The target was the ATP-dependent Clp protease adapter protein ClpS from Pseudomonadota.

Target sequence: MTKQNIISIDGEKQIDTVKKKVEPPPMYKVMLNNDDYTPMEFVIEVLVTYFNINPEKANQLMLTVHTQGRAVCGIFTAEIAETKVMQVNQHSRKYQHPLMCTMEPAQ

Starting nanobody, numbered sequentially along the chain: EVQLVESGGGVVQPGGSLRLSCAASGFNLRYARMYWYRQAAGIERELIAAIDVLGEKAYVDSVKGRFTISRDNSENTMYLQMNSLRAEDTGLYYCARNSGMRRRLIVPQSEMDSWGQGTLVTVSS

Folding the sequences together gives this model.
Amino acid sequence: MTKQNIISIDGEKQIDTVKKKVEPPPMYKVMLNNDDYTPMEFVIEVLVTYFNINPEKANQLMLTVHTQGRAVCGIFTAEIAETKVMQVNQHSRKYQHPLMCTMEPAQ
Amino acid sequence: EVQLVESGGGVVQPGGSLRLSCAASGFNLRYARMYWYRQAAGIERELIAAIDVLGEKAYVDSVKGRFTISRDNSENTMYLQMNSLRAEDTGLYYCARNSGMRRRLIVPQSEMDSWGQGTLVTVSS
Repeated sequence: MTKQNIISIDGEKQIDTVKKKVEPPPMYKVMLNNDDYTPMEFVIEVLVTYFNINPEKANQLMLTVHTQGRAVCGIFTAEIAETKVMQVNQHSRKYQHPLMCTMEPAQ
Repeated sequence: EVQLVESGGGVVQPGGSLRLSCAASGFNLRYARMYWYRQAAGIERELIAAIDVLGEKAYVDSVKGRFTISRDNSENTMYLQMNSLRAEDTGLYYCARNSGMRRRLIVPQSEMDSWGQGTLVTVSS
């Protein structure tokens, strides 16, 4: 974001633009959480479909959810993170799986 | 369609060996916990060996040191190498799958989501 200054003419004032510091938007981690019943291949499908993760990395993330209880699937702005959470949870319930997608602020 | 097909059963002398195979189709074996059960005449199926997605293995005490569970993900096939066979090893051998994200390897039999038809092992004394 840049603003120009233009100078008026009759010995006129020059107005300097005040540059505002633009902070990056707040970011959120989107996570999958383990449960006992969701099939492992369903978790891989979710990672590929909704997070655009290649199948080999999706397998690694699925195993992280399995062994560590949860994993970060991506980091997004609030609106995108909310959309991912909603899409994944709706997809999971459509196929009757308890898989839970959540979001939290990235630090 | 998920299918599990056992093979390799047969008649063998005590002290002999057999290798059982469980060919899987309709899913990727690497993403499921896999199990061998055995059923002798007149009793319930018993779990004898298990392998998880990380390659950790478990065995019932009566087969430890004699049986080895393994899998070949490229062939989508699980194996049970049975050595030093005894008459009490006679029975119908089943493979089974649990595909859920449960962290425990040993789960109730009722949680198996697929079963094979079984292959018969007879150890004649």

All structures and outcomes here were computed, and none was checked by experiment.

The first round put tyrosine in place of the binder's Val53, glycine in place of Ser99 and tyrosine in place of Arg102, and was predicted to be severely damaging. Val53 had rested against target Met40, Ser99 had hydrogen-bonded to its backbone, and Arg102 had formed a salt bridge with target Asp36. The variant could not be placed reliably, and no single substitution could be blamed.

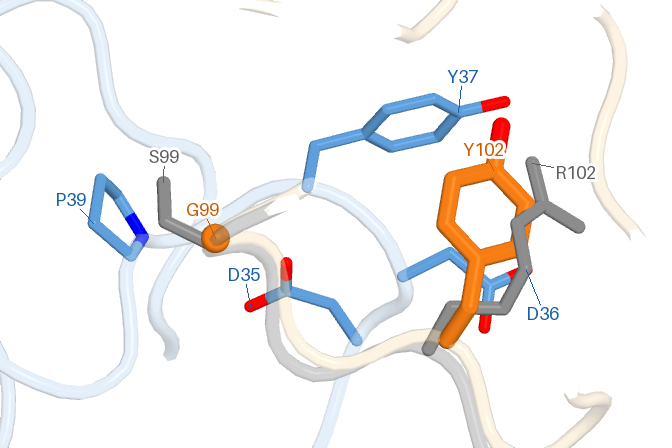
Tyrosine in place of Arg102 and glycine in place of Ser99 near target Asp36, Tyr37 and Pro39, with old side chains gray, new ones orange and target residues blue. These views use one predicted model apiece and draw its polar contacts as dashes; the description keeps to bonds found in a majority of the models.

Alanine in place of Tyr31, methionine in place of Ala32 and proline in place of Met101 greatly underperformed the starting design in silico. Tyr31 had covered target Glu41, Ile44, Asn59 and Met62, while Met101 had nestled among target Met40, Val43, Met62 and Val65 with its backbone hydrogen-bonded to the neighboring target loop. No dependable pose emerged, but alanine lacks the ring and proline the backbone NH, so both sites may have suffered.

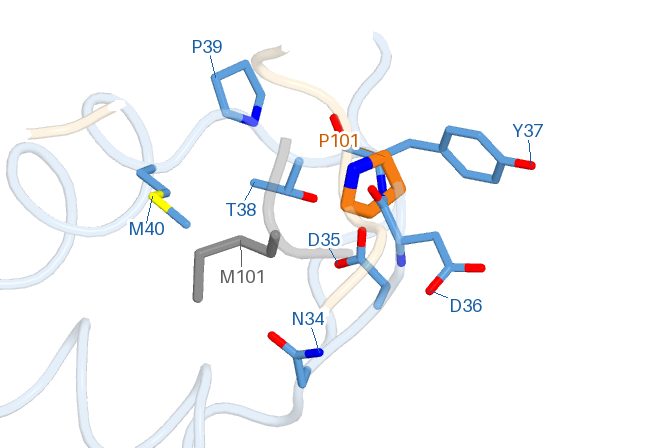
Proline in place of Met101, overlaid on the earlier pose beside target Asn34 through Met40.

The calculation also disfavored threonine in place of Asn28 with asparagine in place of Arg33, both in CDR1. The backbone of Asn28 had bonded to target Glu41, and Arg33 had only grazed target Met40 and His66. With the variant's placement uncertain, these sparse contacts did not explain the loss.

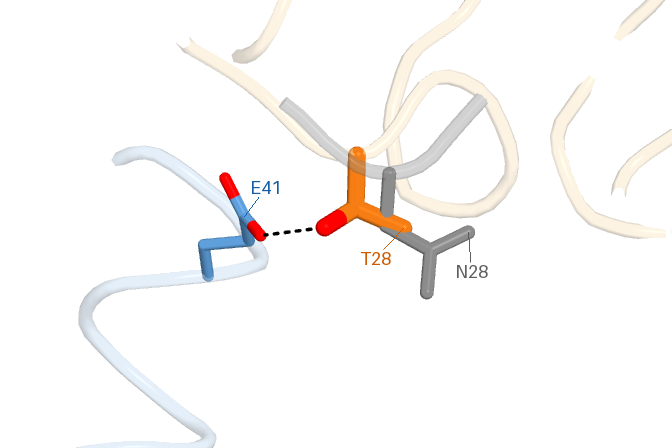
Threonine in place of Asn28, next to target Glu41.

Tryptophan in place of Tyr31 was predicted to be highly advantageous, and this variant replaced the starting design as the current lead. The new ring kept the contacts with target Glu41, Ile44, Asn59 and Met62 and extended to Leu63, which binder Leu54 ceased to press against. The larger indole probably covered this mostly nonpolar patch of the target's helices more completely.

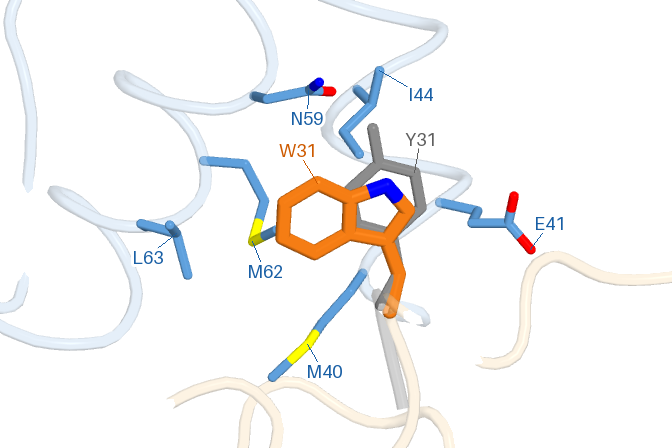
Tryptophan in place of Tyr31 among target Glu41, Ile44, Asn59, Met62 and Leu63.

In CDR2, tyrosine in place of Leu54 with aspartate in place of Glu56 was predicted to stabilize the complex, and both joined the current lead. Where leucine had merely brushed the surface, Tyr54 lay against target Leu63, His66 and Thr67 and hydrogen-bonded to His66. The backbone of binder Arg102 also gained a bond to that histidine. An aromatic ring with a polar tip seemed suited to this mixed surface, whereas position 56 made no lasting contact, although neither substitution was tested alone.

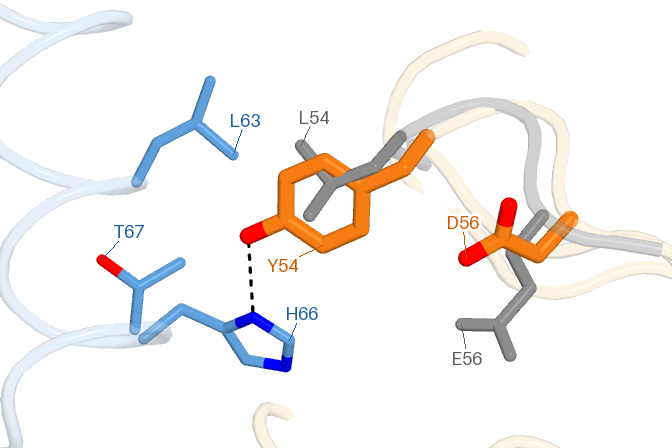
Tyrosine in place of Leu54 and aspartate in place of Glu56, with target Leu63, His66 and Thr67.

The next round combined valine in place of Phe27, threonine in place of Asn28 and leucine in place of Met101, and was predicted to be very harmful. Leu101 still touched target Met40 and Val43 but no longer packed against Met62, Val65 or His66, suggesting that the branched side chain lacked methionine's reach. Thr28 also gave up the hydrogen bonding to target Glu41. A new salt bridge from binder Arg97 to that glutamate evidently did not compensate.

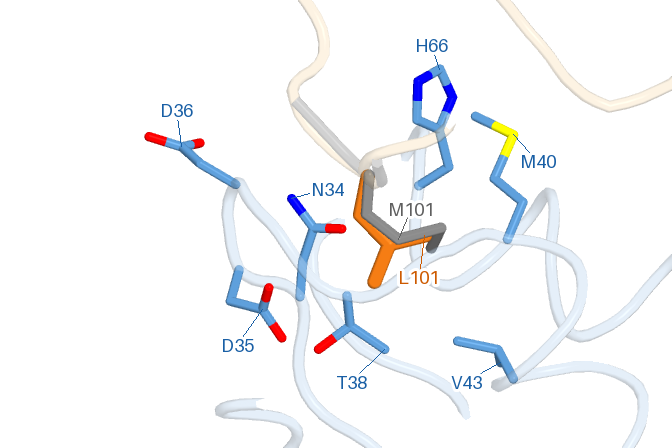
Leucine in place of Met101, with target Asn34, Thr38, Met40, Val43 and His66.

Glutamate in place of Ser99, in CDR3, was strongly disfavored by the calculation. Serine had made a main-chain hydrogen bond with target Met40, and the variant found no trustworthy pose. So close an approach may leave little room for a long side chain, particularly an acidic one near target Glu41.

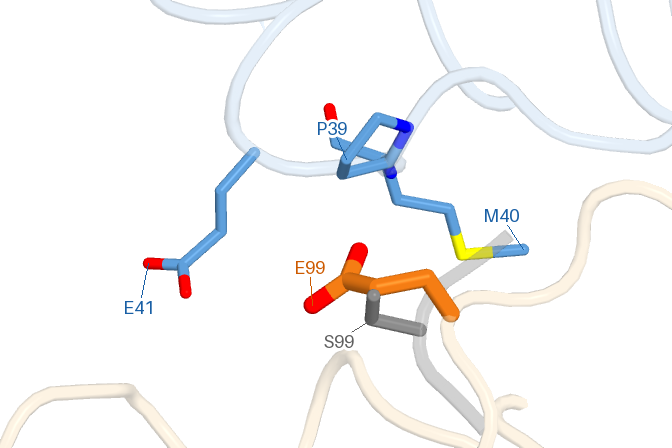
Glutamate in place of Ser99, overlaid on the earlier pose near target Pro39, Met40 and Glu41.

With tyrosine in place of Trp31 and serine in place of Pro108, the binder underperformed the current lead by a wide margin in silico. Position 31 lost its reach to target Leu63, while position 108 had no persistent contact before or after. Given the earlier gain from tryptophan alone, its removal was the likelier cause.

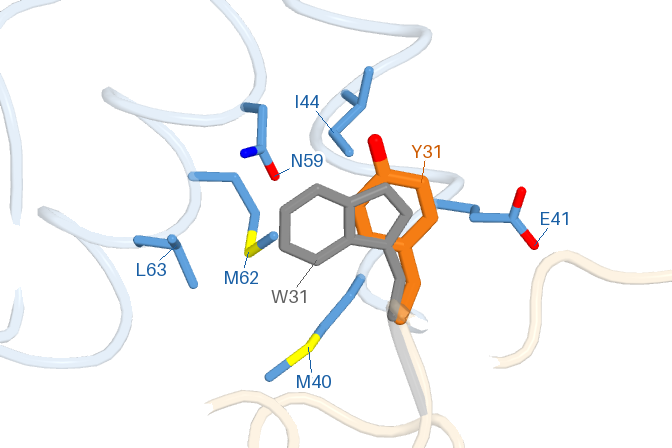
Tyrosine in place of Trp31, facing target Ile44, Asn59, Met62 and Leu63.

Glutamine in place of Tyr54 and tyrosine in place of Arg102 were together predicted to destabilize the complex greatly. Gln54 kept only a faint touch on target Thr67. Tyr102 leaned on target Asp36 and Tyr37 without arginine's salt bridge or hydrogen bonds, and binder Met101 lost its backbone bond to target Thr38. Either substitution could have accounted for much of the drop.

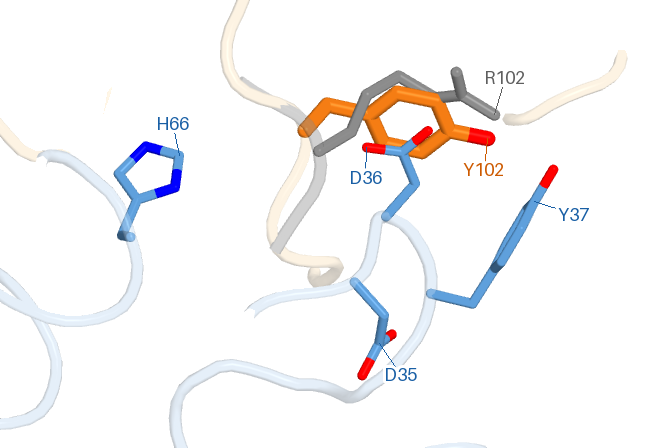
Tyrosine in place of Arg102, with target Asp36, Tyr37 and His66.

The calculation heavily disfavored threonine in place of Arg103 paired with alanine in place of Glu111. Arg103 had lain along target His66 and bonded to its backbone, and the shorter threonine scarcely reached it. Glu111's light contact with target Tyr37 vanished too, as did binder Arg102's hydrogen bond to that tyrosine, so the effect may have spread along CDR3.

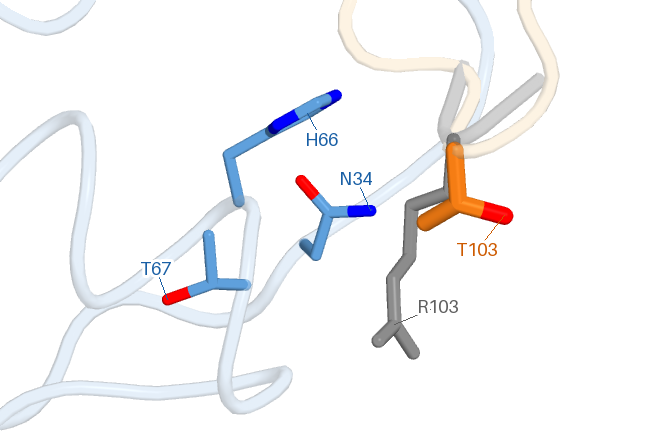
Threonine in place of Arg103 near target Asn34, His66 and Thr67.

Methionine in place of Gly100 with serine in place of Met101 was predicted to be highly damaging. Gly100 had skimmed the target from Asp36 to Met40, and Met101 had filled the adjacent hydrophobic pocket. The variant had no reliable placement, but crowding at the loop and a largely vacated pocket were both plausible causes.

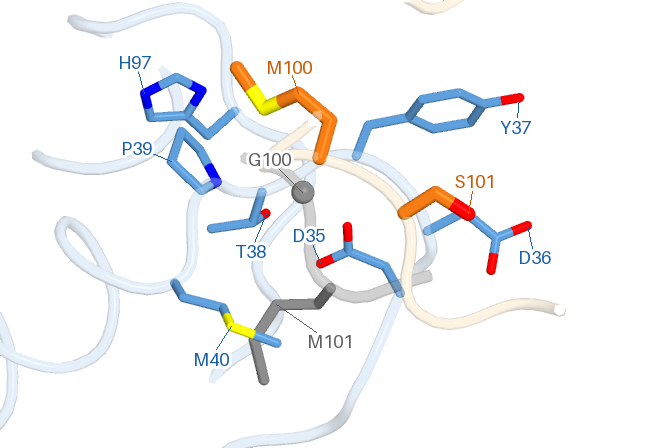
Serine in place of Met101 and methionine in place of Gly100, overlaid on the earlier pose with target Asp35 through Met40 and His97.

On its own, phenylalanine in place of Met101 sharply underperformed in silico. The ring touched the same target residues as methionine, and only the backbone hydrogen bond to target Asn34 disappeared. The contacts hardly explained so large a drop, though the pocket may accommodate a flexible thioether better than a rigid ring.

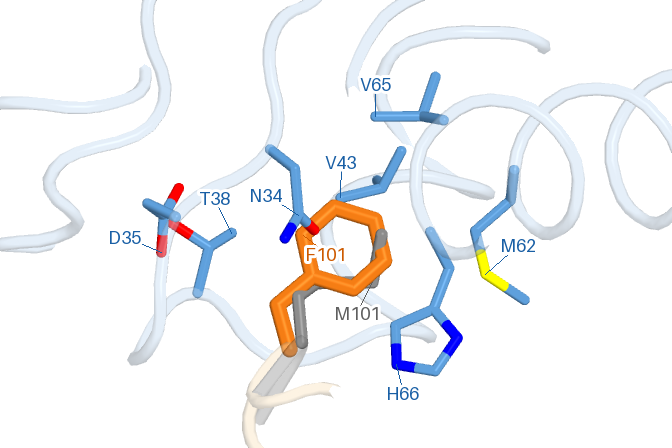
Phenylalanine in place of Met101 among target Asn34, Val43, Met62, Val65 and His66.

A round with glutamine in place of Asn28, serine in place of Gly100 and lysine in place of Arg102 was predicted to be helpful, and all three entered the current lead. Ser100 bonded to the backbone of target Asp36 and settled against Tyr37, while Gln28 retained the backbone bond to target Glu41. Lys102 stayed against target Asp36 but lost the salt bridge and the bond to Tyr37, and binder positions 101 and 102 both lost their main-chain pairing with Asp36. Serine's new contacts may have outweighed these losses, but its contribution was not isolated.

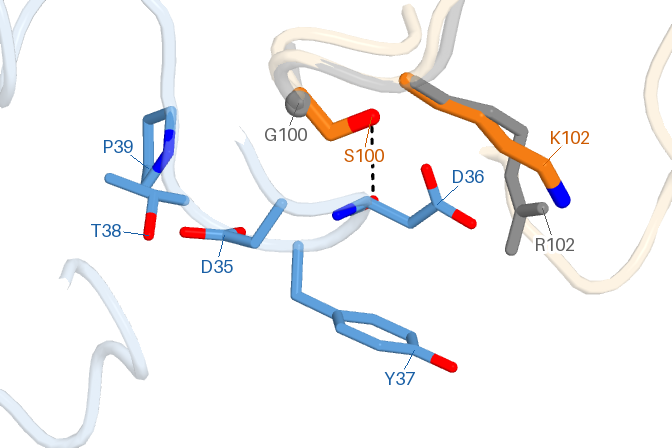
Lysine in place of Arg102 and serine in place of Gly100 along target Asp35 through Pro39.

Leucine in place of Trp31 was predicted to destabilize the complex. Of the broad target patch that tryptophan had covered, leucine held only Ile44, which suggested that nonpolar character was insufficient without a wide ring.

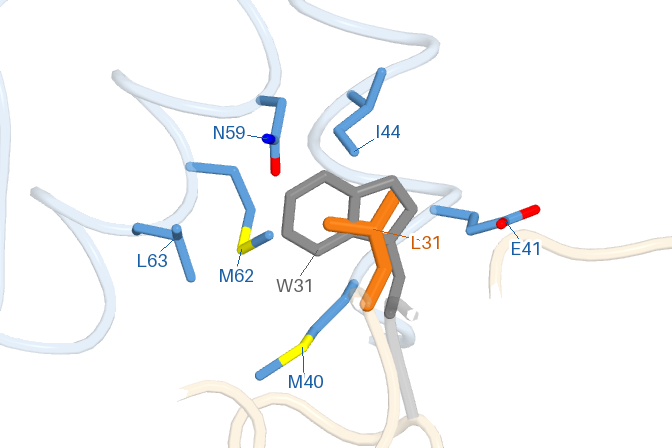
Leucine in place of Trp31, with target Glu41, Ile44, Asn59, Met62 and Leu63.

Isoleucine in place of Ser99, tyrosine in place of Met101 and serine in place of Arg103 were jointly predicted to be very harmful. No credible pose was obtained. The variant added bulk at two apparently snug sites and removed the arginine that had bonded to the backbone of target His66 and Thr67, any of which could have mattered.

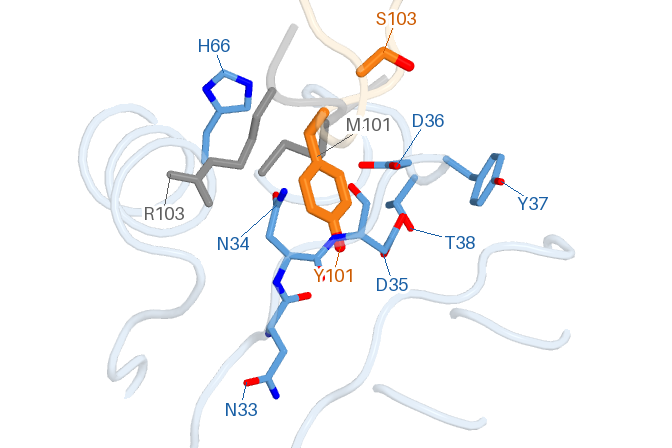
Tyrosine in place of Met101 and serine in place of Arg103, overlaid on the earlier pose near target Asn33 through Thr38 and His66.

The calculation strongly disfavored proline in place of Arg103. Arginine had engaged target His66 and Thr67 at the end of a helix, where exposed carbonyls typically welcome a positive hydrogen-bond donor. Proline offers no donor and may also have bent CDR3, although the pose was too uncertain to tell.

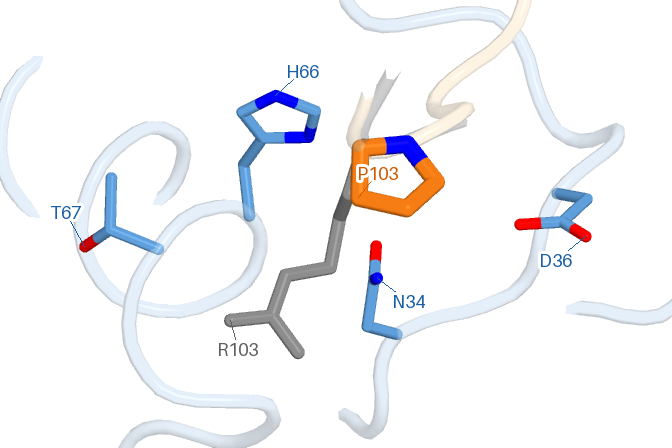
Proline in place of Arg103, with target Asn34, Asp36, His66 and Thr67.

Tryptophan in place of Arg33 underperformed the current lead in silico. It pressed against target Met40 and His66, which arginine had only grazed, but binder Arg103 lost its bond to the backbone of target Thr67. The added bulk may have disturbed a more useful neighboring interaction.

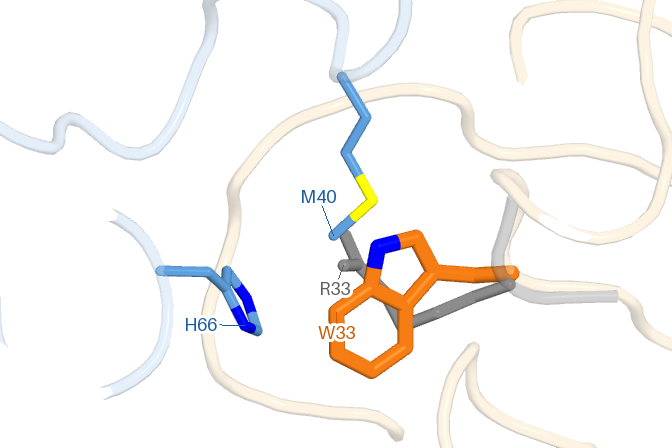
Tryptophan in place of Arg33 beside target Met40 and His66.

The best design overall carried Gln28, Trp31, Tyr54, Asp56, Ser100 and Lys102. It far outperformed the starting nanobody in silico, and its interface was modelled with confidence.

Final sequence: EVQLVESGGGVVQPGGSLRLSCAASGFQLRWARMYWYRQAAGIERELIAAIDVYGDKAYVDSVKGRFTISRDNSENTMYLQMNSLRAEDTGLYYCARNSSMKRRLIVPQSEMDSWGQGTLVTVSS

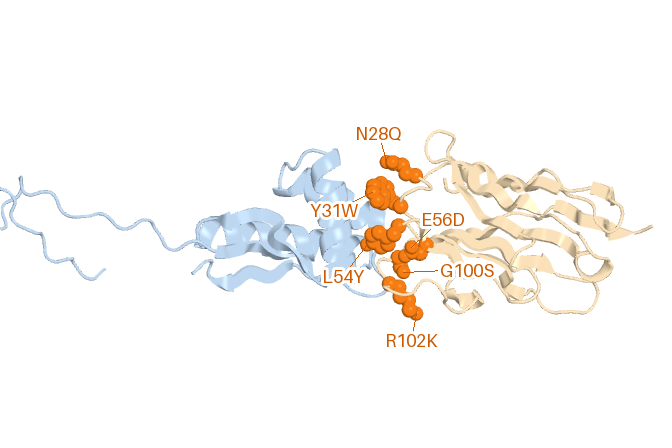
The whole final complex, with the target pale blue, the binder pale orange and side chains that differ from the start as orange spheres.

The predictions favored a binder anchored by methionine at position 101, its side chain among target Met40, Val43, Met62 and Val65 and its backbone bonded to target Asn34, Thr38 and His66. On the target's helices they favored a broad tryptophan at binder position 31 and, less certainly, tyrosine at 54. Around the anchor they favored a small serine at 99 and an arginine at 103 reaching the backbone of target His66 and Thr67. Binder Gln28, Ser100 and Lys102 were favored as a set, so the salt bridge to target Asp36 appeared dispensable, although every lead kept a positive charge at 102.

The calculation disfavored every variant that replaced Met101, Ser99, Arg103 or Arg33, shrank the side chain at 31 or put tyrosine at 102, though many of these carried other substitutions as well. Extra aromatic bulk was predicted to help at position 31 but to harm at 33 and in the methionine pocket, even where it preserved or added packing.